# Mutating a minibinder against a (p)ppGpp synthase/HD superfamily hydrolase

The surface covered by this binder consisted mostly of loops, rich in glycine and exposed backbone, with methionines and charged side chains alongside. It belongs to a (p)ppGpp synthase/HD superfamily hydrolase from Hyphomicrobiales. All structures here were computed, and every verdict on binding is a prediction from the modelled interface, not a measurement.

Target sequence: MTYEAQLKKAIDIATKAHEGQSSKTGGPFIDHVRRVAEHVTGEDETLVAWLHDVVEKGPGWTFERLREEGFSQRVIDAVDAMSKRDGEDYFDFVRRSIESPLARPVKRADLTDNLAQMRQMGGDGGKFAEGLRILGETYPA

Starting binder, 91 residues: DDDDDDDDGELISRLSREELKKVIKYFLRFFRRLAKLYKEYGKNKKIQRYIDDFIDNVEEEIEDGDDERDIARVALHQHRRYLKMIKEAAR

Modelled complex:
């Protein structure tokens, strides 16, 4: 399957999976996903960005179902790294996700968008800012 | 610049943790009632689903131990948004 076919499929999956879901500012959650995808470079990074919340928030979606759709194990492993596990401490989750080289730029974009959205509403967004601090300490630019 | 117009936002900045928990409870009660109204009387079923999703997100954030002040600010933002939407729908 070509990258263009994979991208179209990832967008279609994310759009349907996030139907009826809200962002922090009250718009469609898919707009958050799109912004994250727009702020990464690379083909696999873009696929991971579109899919990054599909398993966590999309009804009926599993990593095995993503494999059945034809996504590579490399992409699926990065989506898994981006998926918070039941009972996982949020900052342990951030540390785990950024260990994946493929997920790391996607997680940076995700944290950045969440922080911006929270601050737009007048919130501190401190957990997202702390996530970015952990990332920057662990992987200095 | 001048943020005097956001009195509710300034109040949230000053509340204790226990007061913030009460405010979050109030907002959840408001959203649950609003979702029920849109389910029963609303023409657009997607609005009820968006409200339910938001309630679920707030409940998850509470369970995860997120900062109550941030939760309250997000809830306040949505409360204002839905009140505006209701006023516009009323005429």
């Amino acid at each position: 399957m070509t990258y263009e076919a994979q991208l179209k499929k990832a967008i279609d999956i994310a759009t349907k999976a996030h139907e009826g879901q809200s962002s922090k500012t009250g718009g469609p959650f898919i707009d958050h996903v799109r912004r994250v995808a727009e702020h990464v470079t690379g083909e696999d990074e873009t696929l991971v960005a579109w899919l990054h919340d599909v398993v966590e928030k999309g009804p009926g979606w599993t990593f095995e179902r993503l494999r059945e759709e034809g996504f590579s194990q490399r992409v699926i492993d990065a989506v898994d790294a981006m998926s918070k596990r039941d009972g996982e401490d949020y900052f342990d989750f951030v540390r785990r996700s950024i260990e994946s080289p493929l997920a790391r730029p996607v997680k940076r974009a995700d944290l950045t968008d969440n922080l911006a959205q929270m601050r737009q509403m007048g919130g501190d967004g401190g957990k997202f800012a702390e996530g970015l601090r952990i990332l920057g300490e662990t992987y200095p630019a | 610049d001048d943020d005097d117009d956001d009195d509710d936002g300034e109040l949230i900045s000053r509340l204790s943790r226990e007061e913030l928990k009460k405010v979050i409870k109030y907002f959840l009660r408001f959203f649950r009632r609003l979702a029920k109204l849109y389910k029963e009387y609303g023409k657009n079923k997607k609005i009820q689903r968006y409200i339910d999703d938001f309630i679920d997100n707030v409940e998850e954030e509470i369970e995860d131990g997120d900062d109550e002040r941030d939760i309250a600010r997000v809830a306040l933002h949505q409360h204002r948004r839905y009140l505006k939407m209701i006023k516009e729908a009323a005429r």

Binder helix 3 ran along the target's E19–K24 loop and reached E56, K57 and K84. Helix 4 lay against the target's T25, G26, M118 and M121–G125, and the connecting loop met target K127. At each step, a script mutated the best design so far, the parent sequence, and the variant was compared with that parent.

## Step 1: Q78S

Binder Q78, in helix 4, only grazed target T25 and G26. The predicted affinity class for Q78S was unaltered. The serine just brushed target K24, suggesting that the long amide had contributed little. Q78 stayed.

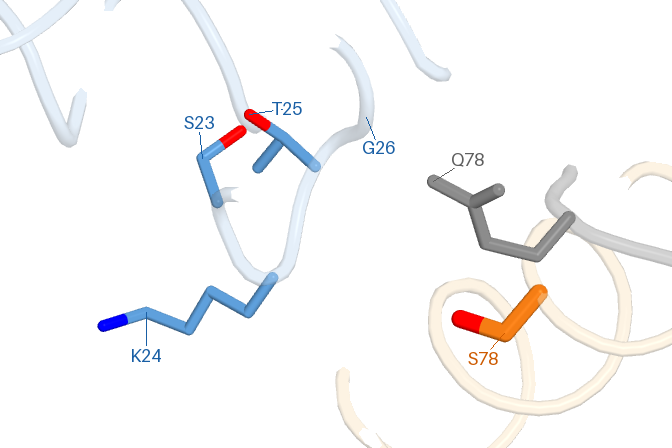
Q78S beside target S23–G26, with the old side chain in gray, the new one in orange and target residues in blue. Each close-up shows one of several predicted models, with close polar atoms joined by dashes; the text counts only contacts that most of the models share.

## Step 2: K43L

Binder K43, in the loop before helix 3, had no stable contact with the target. Our model estimated that K43L did not change binding appreciably. Leucine made no contact either, so charge probably mattered little here. The mutation was not kept.

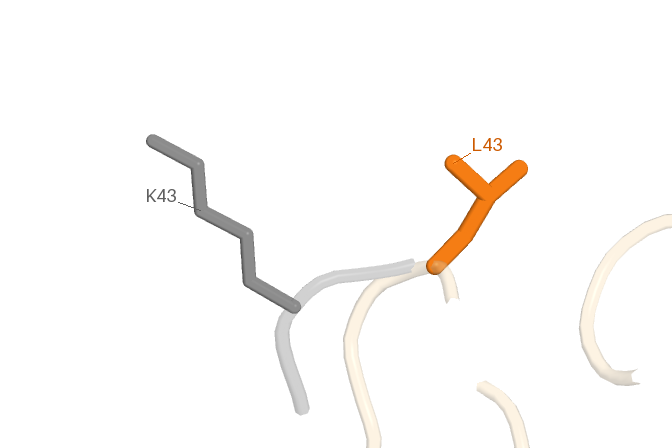
K43L, with the old binder laid onto the new pose and no target residue near enough to draw.

## Step 3: D70A

Binder D70, in helix 4, rested against target M118 and D124 and hydrogen-bonded to the backbone of D124 and G125. In the D70A variant, predicted recognition of the target was far poorer, and the complex could not be modelled reliably. A carboxylate is well suited to accepting hydrogen bonds from a loop's exposed amides, which alanine's methyl cannot do, so the binder had probably lost an anchor. D70 stayed.

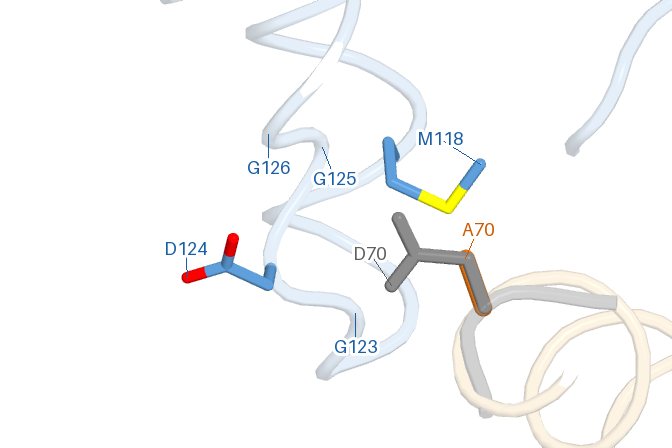
D70A laid onto the earlier design's pose, with target M118 and G123–G126.

## Step 4: V74R

Binder V74, a turn further along helix 4, sat against target M118 and M121. Were the binder to take on V74R, the expected result would be essentially no change in binding. Arginine left the methionines and lay against target K24, perhaps replacing one modest nonpolar contact with another through its aliphatic stem. The parent sequence kept valine.

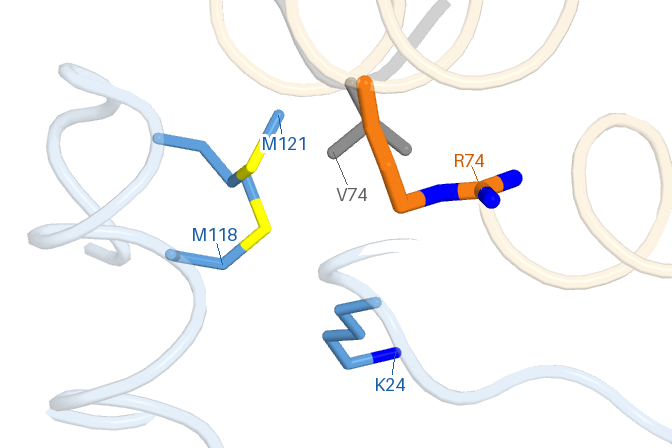
V74R with target K24, M118 and M121.

## Step 5: D66G

Binder D66, in the loop between helices 3 and 4, leaned on target K127 and formed a salt bridge with it. Predicted binding after D66G improved greatly, and this became the parent sequence.

Glycine had no lasting target contact, but helix 3 changed its grip. Binder R49 and N57 gained hydrogen bonds to the backbone of target E19 and S23, respectively. Binder Y50 exchanged target G20 and Q21 for G26, and binder D53 no longer rested on Q21. Removing one acid from a stretch crowded with them may have let the binder settle better, although the local contacts did not explain the gain.

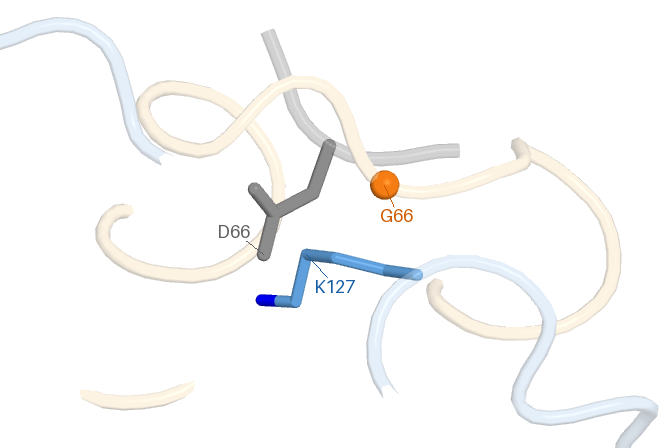
D66G with target K127.

## Step 6: Y50F and R73L

Binder Y50, in helix 3, lay against target S22 and G26, while R73, in helix 4, touched target G122 and hydrogen-bonded to its backbone. Together, Y50F and R73L did not noticeably alter predicted affinity. F50 still met S22, and L73 met G122 without the hydrogen bond. Neither polar group seemed essential, though opposing effects could have cancelled. Neither mutation was kept.

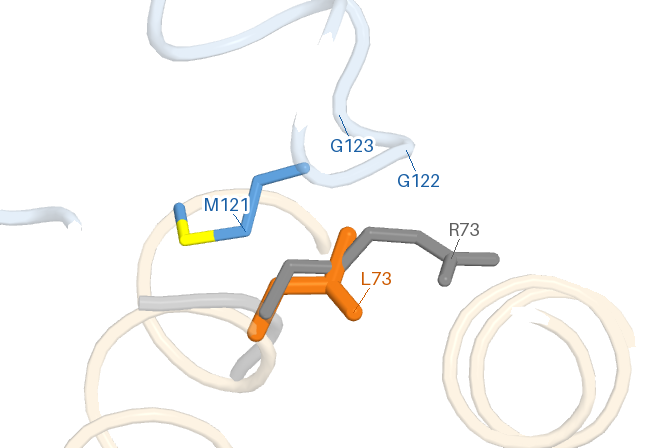
R73L with target M121, G122 and G123.

## Step 7: E61F

In this parent, binder E61 of helix 3 formed a salt bridge with target K127. The predicted affinity class for E61F was severely compromised. The ring touched target K24, M118, K127 and F128, but the salt bridge was gone, as were the backbone hydrogen bonds gained by binder R49 and N57. A bulky, neutral group between lysines probably left their charge uncompensated and disturbed the seating of helix 3. E61 stayed.

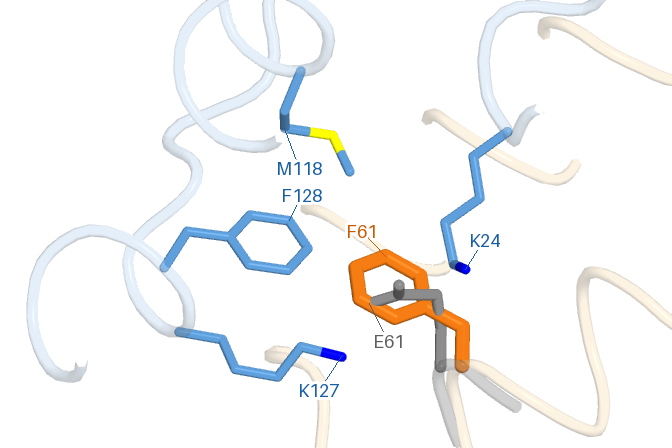
E61F with target K24, M118, K127 and F128.

## Step 8: Y50S

Binder Y50 again started against target S22 and G26. Our model estimated that Y50S left binding about the same. Serine made no persistent contact, and binder R49 and N57 lost backbone hydrogen bonds to target E19 and S22. Binder D53 and R81, however, gained hydrogen bonds to S22, which may have compensated. Tyrosine was retained.

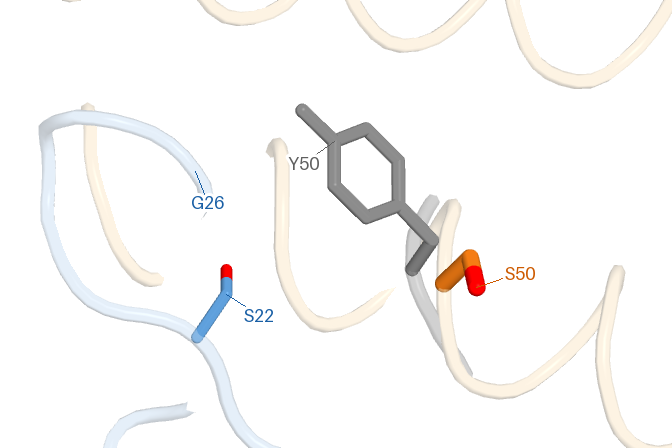
Y50S with target S22 and G26.

## Step 9: D52N

Binder D52 sat in helix 3 without engaging the target. In the D52N variant, predicted recognition was intact. Asparagine also stayed clear, and although binder R49 lost its hydrogen bond to the target's E19 backbone, the charge at 52 seemed unimportant. The parent sequence was unchanged.

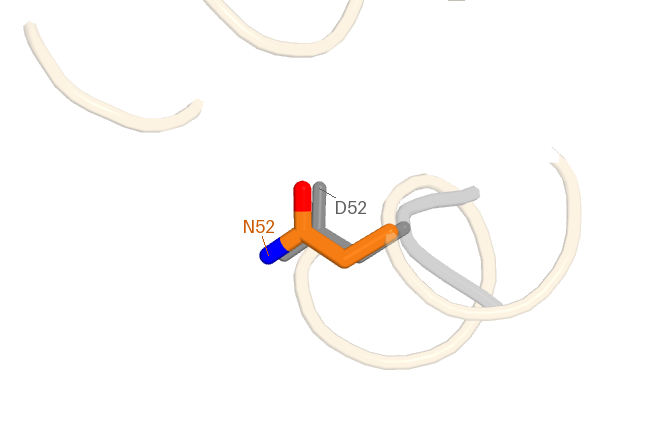
D52N, with no target residue close enough to show.

## Step 10: E60A and D70N

Binder E60, in helix 3, paired with target K57 while lying near the like-charged E56. Binder D70 touched target M118, G123 and D124 and bonded to the D124 and G125 backbone. With E60A and D70N, the expected result was a large loss of binding, and no trustworthy arrangement of the complex emerged. Asparagine is uncharged and a weaker acceptor than aspartate, which would fit the result for D70A, but losing E60's salt bridge could also have been responsible. Both were discarded.

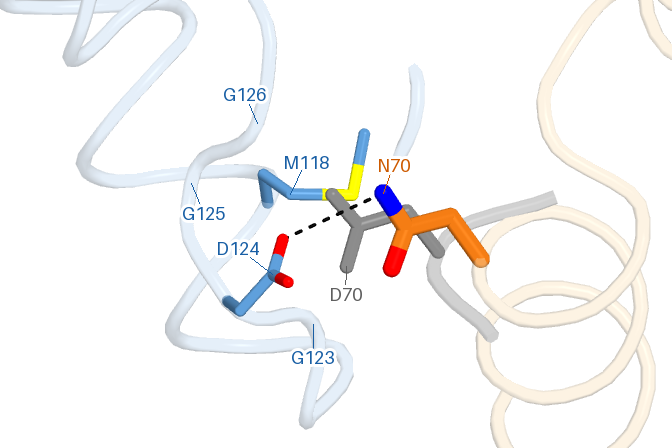
D70N with target M118 and G123–G126.

## Step 11: F54S

Binder F54, in helix 3, had no regular partner on the target. Predicted binding after F54S improved, and the variant became the parent sequence. Serine made no stable contact either. Binder V74 gained contact with target M121, while binder Y50 and Q78 let go of target G26 and K24, respectively. Removing the ring may have eased the fit of the helices against the target, but the contacts gave no clear explanation.

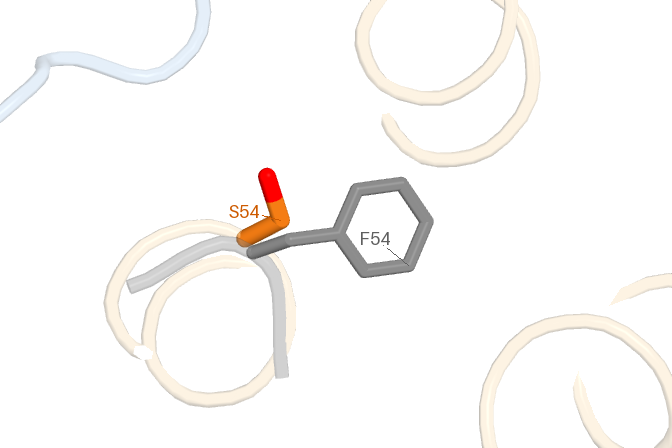
F54S, with no target residue within drawing range.

## Step 12: K46L and D53S

Both positions lay in helix 3. In this parent, binder K46 made no sustained contact, while D53 touched target S22 and hydrogen-bonded to its backbone. The combined K46L and D53S change increased predicted affinity, and both mutations entered the parent sequence.

L46 rested against target E19. S53 met target Q21, kept the S22 backbone bond and added another hydrogen bond to S22. Binder R49 gained a salt bridge with E19, Y50 a main-chain hydrogen bond with target G20, and N57 a hydrogen bond to S22, although binder H77 lost its bond to the target's T25 backbone. A small hydroxyl plausibly let the helix approach this loop more closely, but the two mutations' contributions could not be separated.

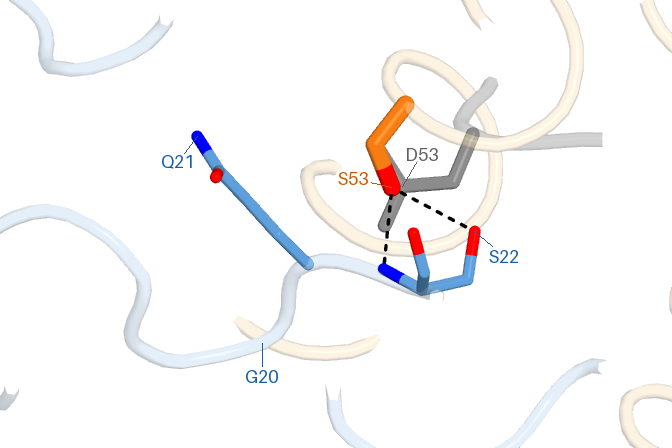
D53S with target G20, Q21 and S22.

## Step 13: D64V

Binder D64, at the end of helix 3, formed salt bridges with target K84 and K127 and lay against Y90 and K127. The predicted affinity class for D64V was compromised. Valine still touched Y90 and K127 but could pair with neither lysine, suggesting that charge was what counted. D64 stayed.

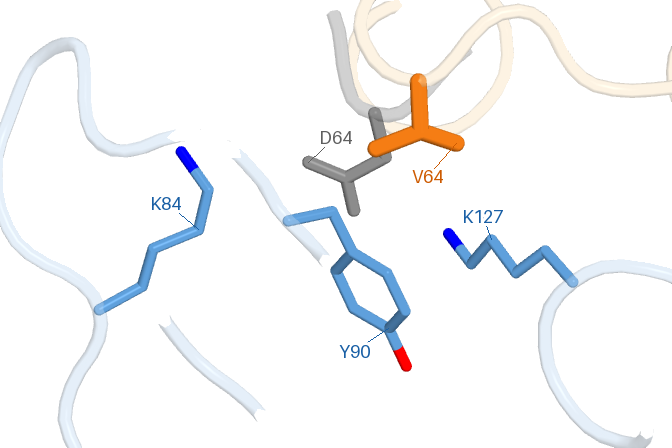
D64V with target K84, Y90 and K127.

## Step 14: R14K and A35S

Binder R14, in helix 1, and A35, in helix 2, both lay outside the interface. Our model estimated that R14K with A35S made no real difference to binding. Neither new residue reached the target, and such mild substitutions presumably left the fold intact. They were not carried forward.

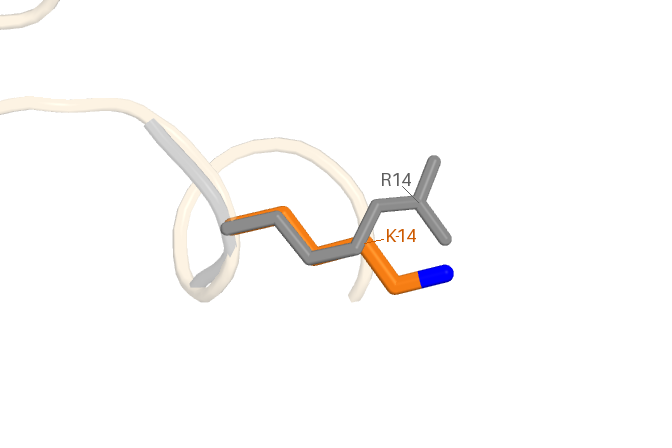
R14K, with no target residue nearby to draw.

## Step 15: F31L and Y50S

Binder F31, in helix 2, had no consistent target contact. Binder Y50 lay against target S22 and made a main-chain hydrogen bond with G20. In the F31L and Y50S variant, predicted recognition was poorer.

L31 remained out of contact. S50 kept the G20 bond and hydrogen-bonded to S22, but binder S53 and N57 each lost a hydrogen bond to S22, and R49's salt bridge with target E19 gave way to a backbone bond. Y50S had been tolerated in an earlier parent, so either the rearranged interface now needed the ring or F31L disturbed the binder's own packing. Neither was kept.

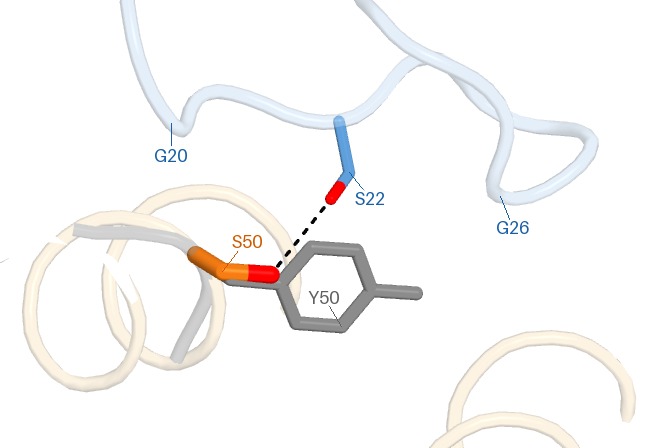
Y50S with target G20, S22 and G26.

## Step 16: R73L

Binder R73 now lay along target M121 and G122, hydrogen-bonding to the backbone of both. With R73L alone, the expected result was no appreciable change in binding. Leucine retained only the contact with G122. As in step 6, arginine's hydrogen bonds appeared dispensable, perhaps because water could replace them. R73 remained.

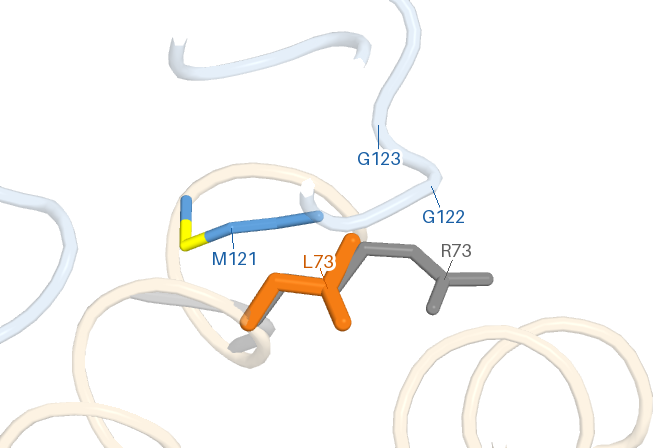
R73L beside target M121–G123.

## Step 17: G66S

Binder G66, in the connecting loop, had no firm contact with the target. Predicted binding after G66S remained comparable. Serine only skimmed target K127. This suggested that the gain in step 5 owed more to removing aspartate than to glycine's particular flexibility. Glycine stayed.

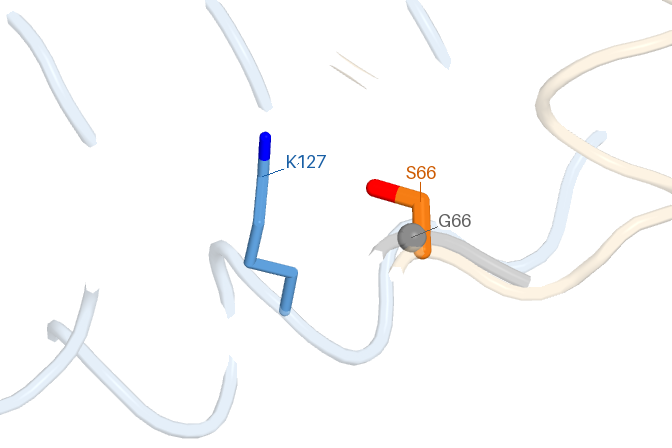
G66S with target K127.

## Step 18: D56K

Binder D56, in helix 3, did not engage the target. The D56K change did not materially alter predicted affinity. Lysine found no partner either, which probably explained why reversing the charge was tolerated. It was not adopted.

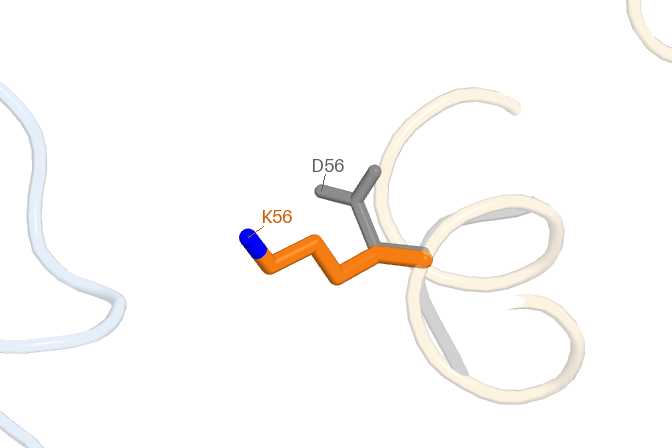
D56K, with no target residue close enough to include.

## The resulting design and what this target wants

The best design was the one from step 12, carrying K46L, D53S, F54S and D66G. Its predicted binding was far better than that of the starting binder, and its interface was modelled with confidence.

Final sequence: DDDDDDDDGELISRLSREELKKVIKYFLRFFRRLAKLYKEYGKNKLIQRYIDSSIDNVEEEIEDGGDERDIARVALHQHRRYLKMIKEAAR

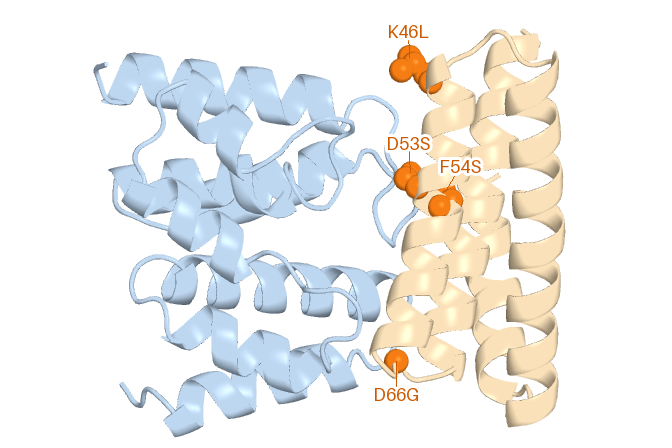
The whole final complex, with the target in pale blue, the binder in pale orange and side chains that differ from the start as orange spheres.

The predictions favored acidic side chains at three binder positions: D70 against the target's D124–G125 backbone, E61 between target K24 and K127, and D64 between target K84 and K127. A nonpolar replacement at any of them weakened predicted binding, even when, like E61F, it touched more of the target. Binder E60, paired with target K57, was never tested alone.

Along the target's E19–S22 loop, the favored design used small polar side chains. Binder S53, S54 and N57 all hydrogen-bonded to target S22 in the final model, with L46, R49 and Y50 covering the stretch beside them. The evidence for S53 and L46 was joint, and the need for a ring at 50 remained unsettled. Binder V74, H77 and R81 covered target K24–G26, M118 and M121, though positions 73, 74 and 78 each tolerated a quite different residue.

The predictions thus favored keeping the acidic anchors, avoiding a bulky ring at 54, and using a small neutral residue at 66, where aspartate fared much worse despite its salt bridge.